Student: The target is a heavy metal-binding protein from Pseudomonadota: MTHAELSIQGMTCQHCVAAVEKALRKIPEVQSVIVQLDTQSATVEGTSLNPETLIQAIEEEGYTAQAR

The starting antibody Fv, numbered sequentially along each chain, is: VH: EVQLVESGGGLVQPGGSLRLSCAASGFTFDGDLMHWVRQAPGKGLEWVARIRPQTGKTRYADSVKGRFTISADTSKNTAYLQMNSLRAEDTAVYYCSRDDYDYDGAFAVWGQGTLVTVSS VL: DIQMTQSPSSLSASVGDRVTITCRASQDILDDLAWYQQKPGKAPKLLIYSADILASGVPSRFSGSRSGTDFTLTISSLQPEDFATYYCQQGFFGRYTFGQGTKVEIK

The two are predicted to dock like this:
């Protein structure tokens, strides 16, 4: 999987967006991340992405997430 | 003008309890993490716990897990550390700190610290 | 947890000296490393974040670098106000570890 879309709950400001972006960028397979506050979503590009790994990283920051 | 002020430190016997407070001013809790970091007399820094106040998600150092509880009250703009089953090795100055997204989550804001002494 | 091995534990230097302090992480932490200065009786102060980026208001004589899991804080020309203890800190995976500290004393 080279592209993932995630729904996220609990983001309320740009600080939340930054925390999620940082957590996702630490995953070796991730090449780019766009997190959007207004749509409560993340778009992730990379190589051999595992949606469960992406979800876990977001949940460790204190949010909830699901693959779309 | 961002400030953190710790309070609630003091002398307590082993096995006792104490609650620390960290009052924030100059910002409201809105997305950044709040932390407790401690420093035993003459020793280095040790991270204790963190909380994301908006979601209530917490993490703890293994040395305090099960004994300490970090919490936050967003309406009072205050974080807390409930310390139970205290031991002599918990003697330290306790700092609260806020990470800062402008500094990539580094601990940019620190309080002055409050001393906890655990002694018979 | 990720161990941070900081060296030296102390050093003596003269005003004007170049001072180098190192930290080694026990595993890859990318650039998720910060440096702090602490003076006696005071809270720590952030100097460097993301391994090599200077925090606002920090003098340019301070710099950071990374080579793999080895991280370096450099003071290019030591000033009287730089006598303090310095700590590195990692925050990778949302759990935090400090190095044991390096005390910089005036010769």
């Amino acid at each position: 999987m080279t592209h993932a879309e995630l729904s996220i709950q609990g983001m309320t400001c740009q600080h939340c967006v930054a925390a999620v972006e940082k957590a996702l960028r630490k995953i070796p397979e991730v090449q780019s991340v766009i997190v959007q506050l207004d749509t409560q979503s993340a778009t992730v590009e990379g190589t051999s992405l595992n949606p469960e790994t992406l979800i876990q990283a977001i949940e460790e920051e204190g949010y909830t997430a699901q693959a779309r | 003008e961002v400030q953190l002020v710790e309070s609630g430190g003091g002398l307590v016997q082993p096995g006792g309890s104490l609650r620390l407070s960290c009052a924030a001013s100059g910002f409201t809790f809105d997305g950044d993490l709040m932390h407790w970091v401690r420093q035993a007399p003459g020793k280095g820094l040790e991270w204790v716990a963190r909380i994301r106040p908006q979601t209530g998600k917490t993490r703890y150092a293994d040395s305090v897990k099960g004994r300490f509880t970090i919490s936050a009250d967003t309406s009072k703009n205050t974080a807390y550390l409930q310390m139970n089953s205290l031991r002599a090795e918990d003697t330290a100055v306790y700092y609260c700190s806020r990470d800062d997204y402008d500094y990539d989550g580094a601990f940019a804001v620190w309080g002055q610290g409050t001393l906890v002494t655990v002694s018979s | 947890d990720i161990q941070m091995t900081q060296s030296p534990s102390s050093l003596s230097a003269s005003v004007g000296d170049r001072v180098t302090i190192t930290c080694r992480a026990s595993q890859d932490i990318l650039d998720d490393l910060a440096w702090y200065q602490q003076k006696p009786g005071k809270a720590p102060k952030l100097l460097i974040y993301s391994a090599d980026i200077l925090a606002s208001g920090v003098p340019s004589r301070f710099s950071g670098s990374r080579s793999g899991t080895d991280f370096t804080l450099t003071i290019s020309s030591l000033q009287p106000e730089d006598f303090a203890t310095y700590y590195c800190q990692q925050g990778f995976f949302g759990r935090y570890t400090f190095g044991q500290g390096t005390k910089v004393e005036i010769k």

All structures and binding effects here are predictions, as none of these binders has been made or tested.

What comes of serine in place of H:Asp32 and histidine in place of H:Tyr101, in the heavy chain?

Tutor: The modelled interaction gets weaker. H:Asp32 hydrogen-bonds to the target's His15, and H:Tyr101 rests against His15 and Ala18. The smaller side chains may not reach that helix as well, though the variant has no reliable pose to check. The starting design remains the baseline.

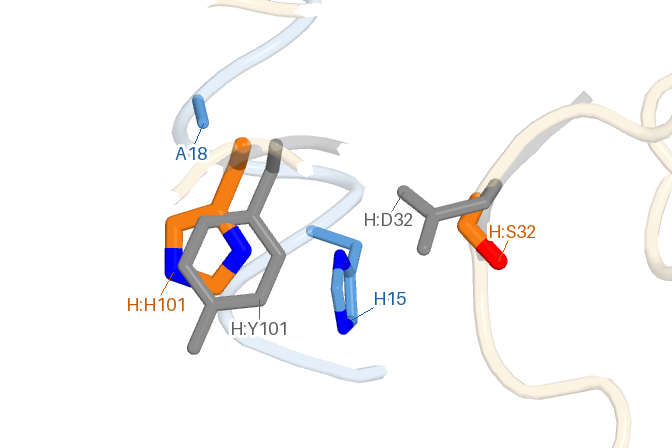
The replacements H:Asp32 to serine and H:Tyr101 to histidine are shown near His15 and Ala18, with old side chains gray, new ones orange and target residues blue. Only one of the repeated predictions is pictured each time, with dashes for its possible hydrogen bonds; the text counts only contacts that most of the models share.

Student: What about leucine in place of H:Arg52, serine in place of H:Tyr101 and, in the light chain, tryptophan in place of L:Leu30?

Tutor: Computed binding goes down sharply. H:Arg52 forms a salt bridge with the target's Glu61 and hydrogen-bonds to its backbone and to Tyr63. Leucine's side chain can do none of this, a plausible cause, although the tyrosine ring also goes and tryptophan adds bulk near Lys26.

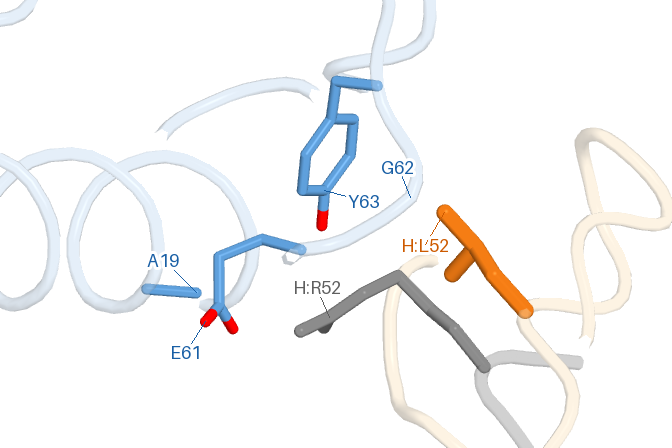
Leucine replaces H:Arg52 near Ala19, Glu61, Gly62 and Tyr63.

Student: And serine in place of L:Asp52, with leucine in place of L:Phe92?

Tutor: The pair is predicted to be tolerated, without gain, so the baseline stays. Neither residue at L:52 makes lasting contact. Leucine lies against the target's Lys26 as phenylalanine does, suggesting that this contact needs no aromatic ring.

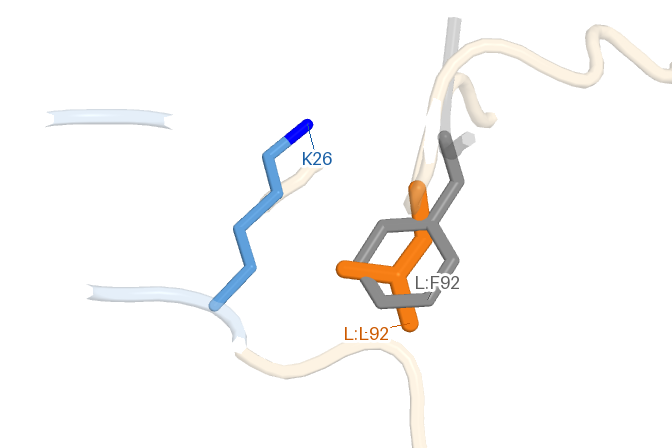
Leucine replaces L:Phe92 beside Lys26.

Student: The next step puts aspartate in place of H:Gly31, serine in place of L:Asp52 and arginine in place of L:Phe93.

Tutor: That is strongly disfavored by the calculation. H:Gly31 grazes the target's Cys13, His15, Cys16 and Tyr63, where a side chain might not fit, while L:Phe93 only brushes Lys26. The serine was tolerated earlier, but without a dependable pose I cannot separate the other replacements.

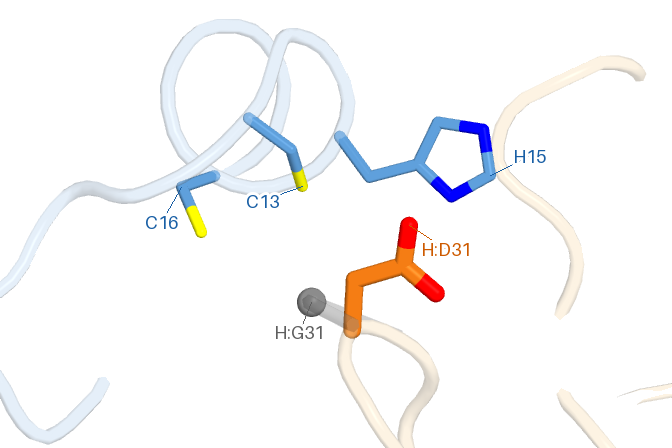
Aspartate replaces H:Gly31 near Cys13, His15 and Cys16.

Student: How about leucine in place of H:Gly31 and phenylalanine in place of H:Asp104?

Tutor: These are expected to hurt badly. H:Asp104 holds the target's Lys22 through a salt bridge and a backbone hydrogen bond. Phenylalanine cannot pair with that charge, and leucine may crowd the cysteines.

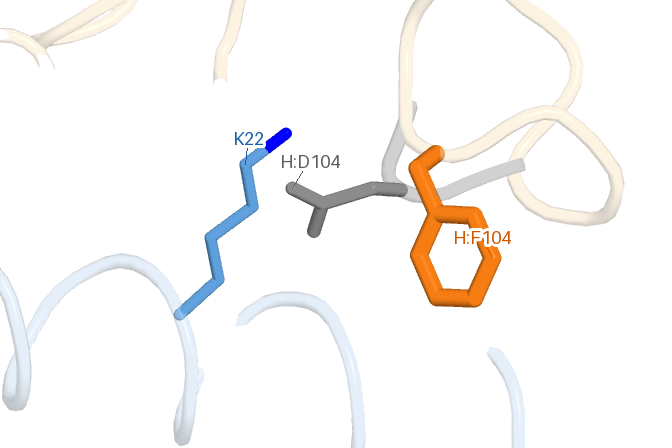
Phenylalanine replaces H:Asp104 beside Lys22.

Student: Take asparagine in place of H:Asp30, serine in place of H:Arg52 and alanine in place of L:Gly91.

Tutor: The modelled interaction gets much weaker. H:Asp30 only skims the target around Cys13, and L:Gly91 skims Lys26. I suspect the lost arginine most, since serine is uncharged and probably too short to link Glu61 with Tyr63.

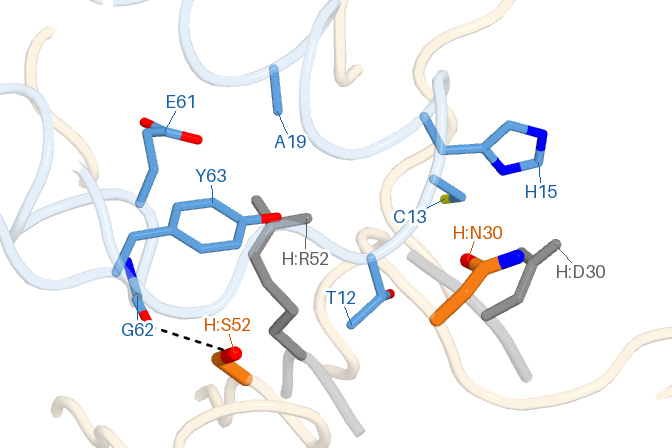
Serine replaces H:Arg52 and asparagine replaces H:Asp30, with Thr12, Cys13, His15, Glu61 and Tyr63 among the residues drawn.

Student: What of methionine in place of H:Asp30, isoleucine in place of H:Gly31 and serine in place of H:Asp32?

Tutor: Computed binding goes down a long way, and no convincing pose emerges. This loop loses its negative charges, including the partner of the target's His15. Branched isoleucine may also be too bulky where glycine sits.

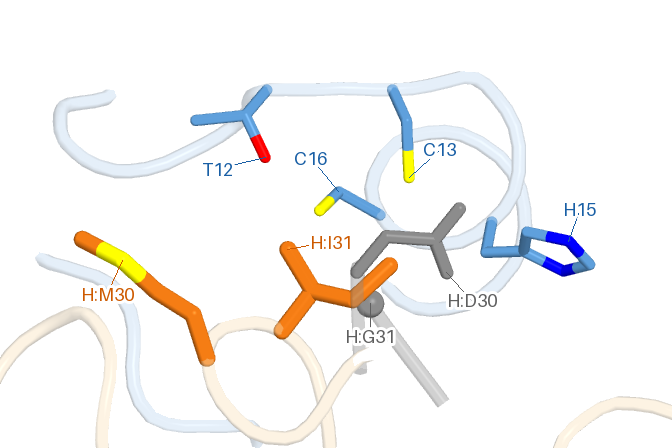
Methionine replaces H:Asp30 and isoleucine replaces H:Gly31 near Thr12, Cys13, His15 and Cys16.

Student: Then arginine in place of H:Gly31, glutamine in place of H:Arg59 and isoleucine in place of L:Leu30?

Tutor: The set is predicted to be very damaging. Glutamine cannot keep H:Arg59's salt bridge to the target's Glu60, while L:Leu30 has little contact to lose. Acidic, hydrophobic and basic replacements of H:Gly31 have now all fared poorly, hinting at limited space or a backbone shape that needs glycine, though none came alone.

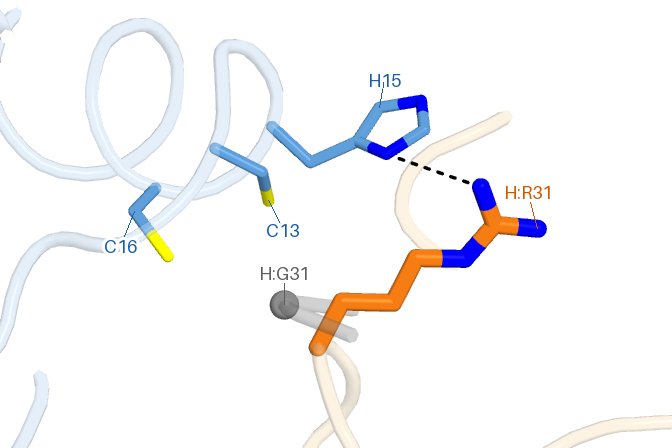
Arginine replaces H:Gly31 near Cys13, His15 and Cys16.

Student: What happens with serine in place of H:Arg50 and leucine in place of H:Asp104?

Tutor: Computed binding hardly moves, and the baseline is kept. Serine loses the hydrogen bond to the target's Glu60 backbone, leucine scarcely reaches Lys22, and hydrogen bonds to Gly62 and Tyr63 disappear. New salt bridges, H:Lys57 to Glu60 and H:Arg59 to Glu61, may compensate.

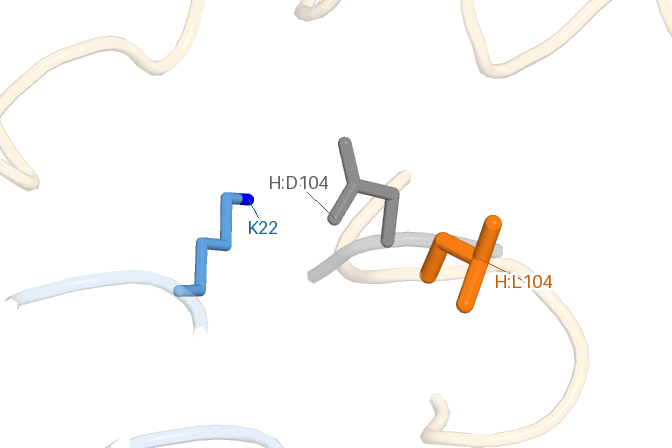
Leucine replaces H:Asp104 beside Lys22.

Student: And isoleucine in place of H:Arg52, with glycine in place of H:Tyr101?

Tutor: The calculation heavily disfavors them. Isoleucine offers the target's Glu61 no charge, and glycine leaves no ring to cover His15 and Ala18. Losing support at both sites could explain why the complex has no settled pose.

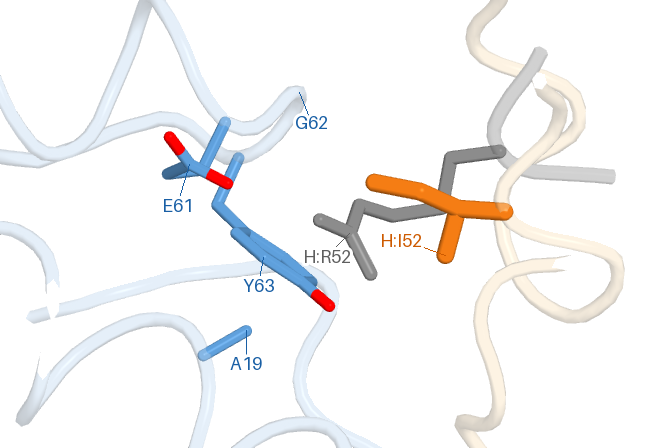
Isoleucine replaces H:Arg52 near Ala19, Glu61, Gly62 and Tyr63.

Student: What about valine in place of H:Arg50 and threonine in place of H:Asp104?

Tutor: This step is expected to hurt greatly. It removes the side chains that hold the target's Glu60 backbone and Lys22, but so did the tolerated serine and leucine pair. Valine and threonine both branch next to the backbone, which might matter, but the contacts leave the difference unexplained.

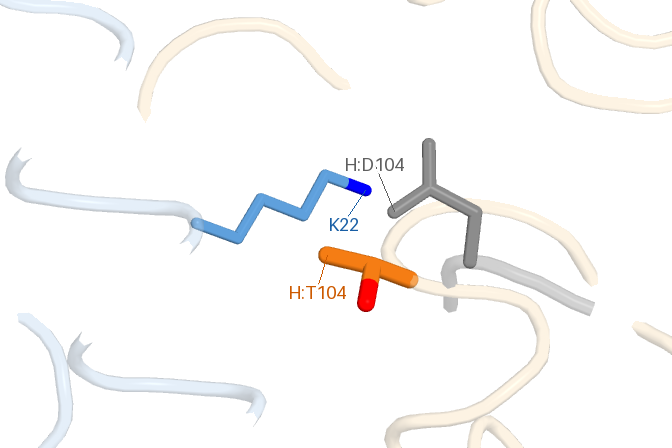
Threonine replaces H:Asp104 near Lys22, with the variant overlaid on the earlier design's pose.

Student: Next come alanine in place of H:Lys57, histidine in place of H:Gly105 and arginine in place of L:Phe93.

Tutor: The modelled interaction gets stronger, and this becomes the baseline. Alanine still rests on the target's Gly62. Positions H:105 and L:93 previously just brushed lysines; now histidine hydrogen-bonds to Glu61, and arginine lies against Glu60 in a salt bridge. H:Tyr101 gains a backbone hydrogen bond to Lys22 and H:Asp104 a salt bridge to Lys26, while H:Asp32 leaves His15 and H:Arg59 stops packing against Glu60.

Better pairing with the glutamates probably helps, though no replacement is isolated. L:Arg93 also appeared in the poor variant with H:Asp31, which casts more suspicion on that aspartate.

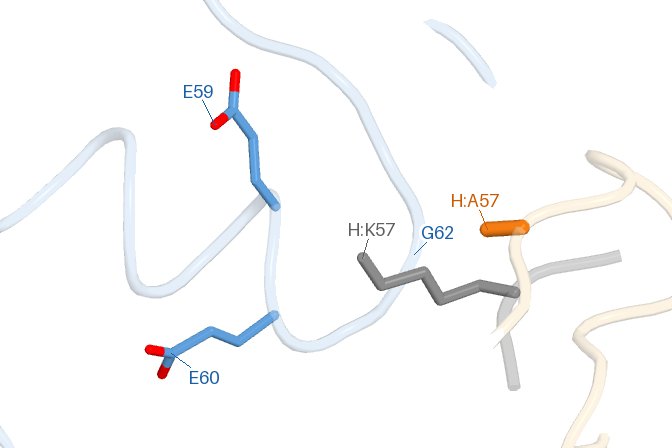
Alanine replaces H:Lys57 near Glu59, Glu60 and Gly62.

Student: From there, what about glutamate in place of H:Asp102 and serine in place of L:Gly94?

Tutor: They are predicted to be advantageous, and both join the baseline. Either acid at H:102 only grazes the target's Lys22. Serine, however, hydrogen-bonds to the Glu60 backbone where glycine made no stable contact, making it the likelier contributor.

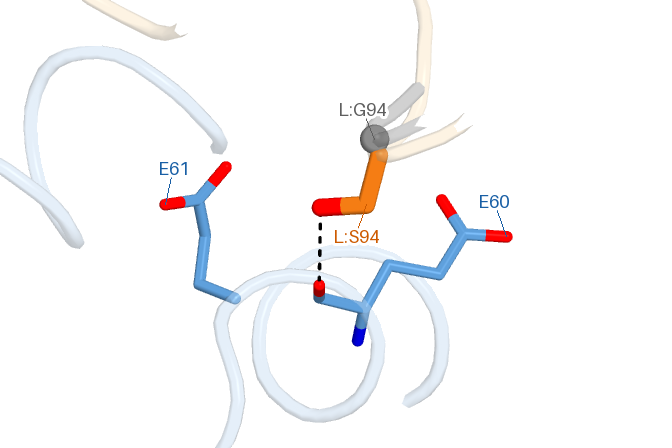
Serine replaces L:Gly94 near Glu60 and Glu61.

Student: How do asparagine in place of H:Arg52, asparagine in place of L:Arg93 and proline in place of L:Ser94 fare?

Tutor: Computed binding goes down steeply. Neutral asparagines cannot form the salt bridges to the target's Glu61 and Glu60, and proline has no hydrogen to donate to the Glu60 backbone. The hold on this acidic patch presumably gives way.

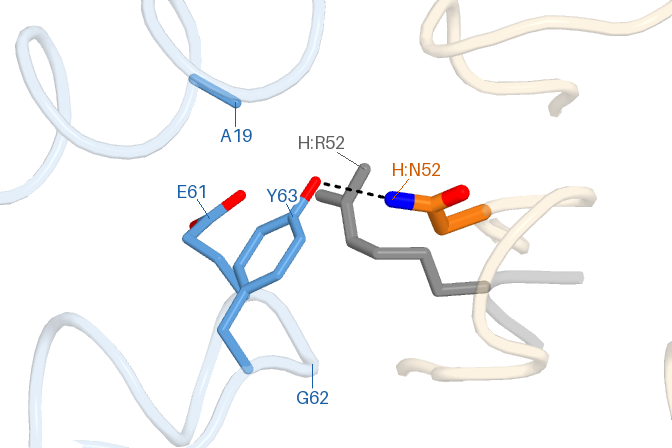
Asparagine replaces H:Arg52 near Ala19, Glu61, Gly62 and Tyr63.

Student: And aspartate in place of H:Thr55, with glutamine in place of L:Arg93?

Tutor: The modelled interaction gets far weaker, with no trustworthy pose. H:Thr55 nestles against the target's Gly10 and Tyr63 and hydrogen-bonds to the Gly62 backbone. Aspartate probably suits that spot poorly, bringing negative charge toward an acidic region, while glutamine gives up the Glu60 salt bridge. The baseline stands.

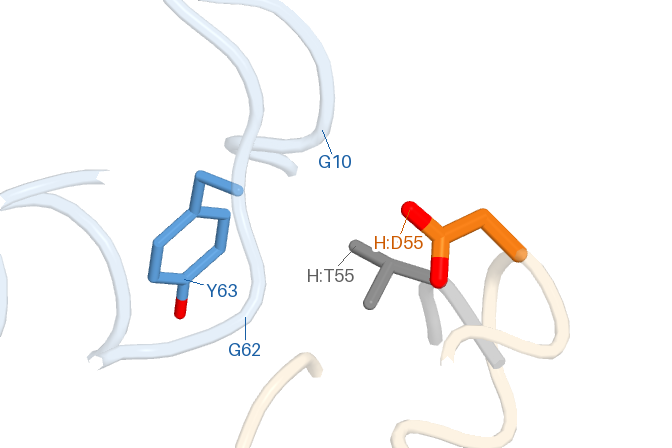
Aspartate replaces H:Thr55 near Gly10, Gly62 and Tyr63.

Student: Which design is best overall?

Tutor: The one carrying H:Ala57, H:Glu102, H:His105, L:Arg93 and L:Ser94. Its predicted binding is far better than the start's, with moderate confidence in the interface: VH: EVQLVESGGGLVQPGGSLRLSCAASGFTFDGDLMHWVRQAPGKGLEWVARIRPQTGATRYADSVKGRFTISADTSKNTAYLQMNSLRAEDTAVYYCSRDDYEYDHAFAVWGQGTLVTVSS VL: DIQMTQSPSSLSASVGDRVTITCRASQDILDDLAWYQQKPGKAPKLLIYSADILASGVPSRFSGSRSGTDFTLTISSLQPEDFATYYCQQGFRSRYTFGQGTKVEIK

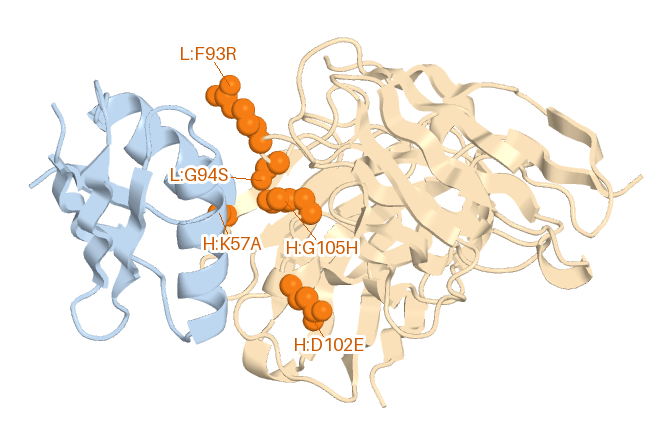
The final complex shows the target in pale blue, the binder in pale orange and side chains that differ from the start as orange spheres.

Student: What does this target want from a binder?

Tutor: The predictions favor positive charges and hydrogen-bond donors around its Glu60 and Glu61, supplied by H:Arg50, H:Arg52, H:His105, L:Arg93 and L:Ser94. They also favor small, neutral H:Thr55 and H:Ala57 by Gly62, the ring of H:Tyr101 over His15 and Ala18, and the acids H:Asp104 and L:Asp32 toward Lys26. H:Arg50 and H:Asp104 look less essential, since one joint replacement is tolerated.

Avoid adding a side chain at H:Gly31, shrinking H:Tyr101, putting an acid at H:Thr55, or removing the charge of H:Arg52 or L:Arg93. Every variant doing so is disfavored by the calculation, though each also carries other replacements, so these cautions remain inferences.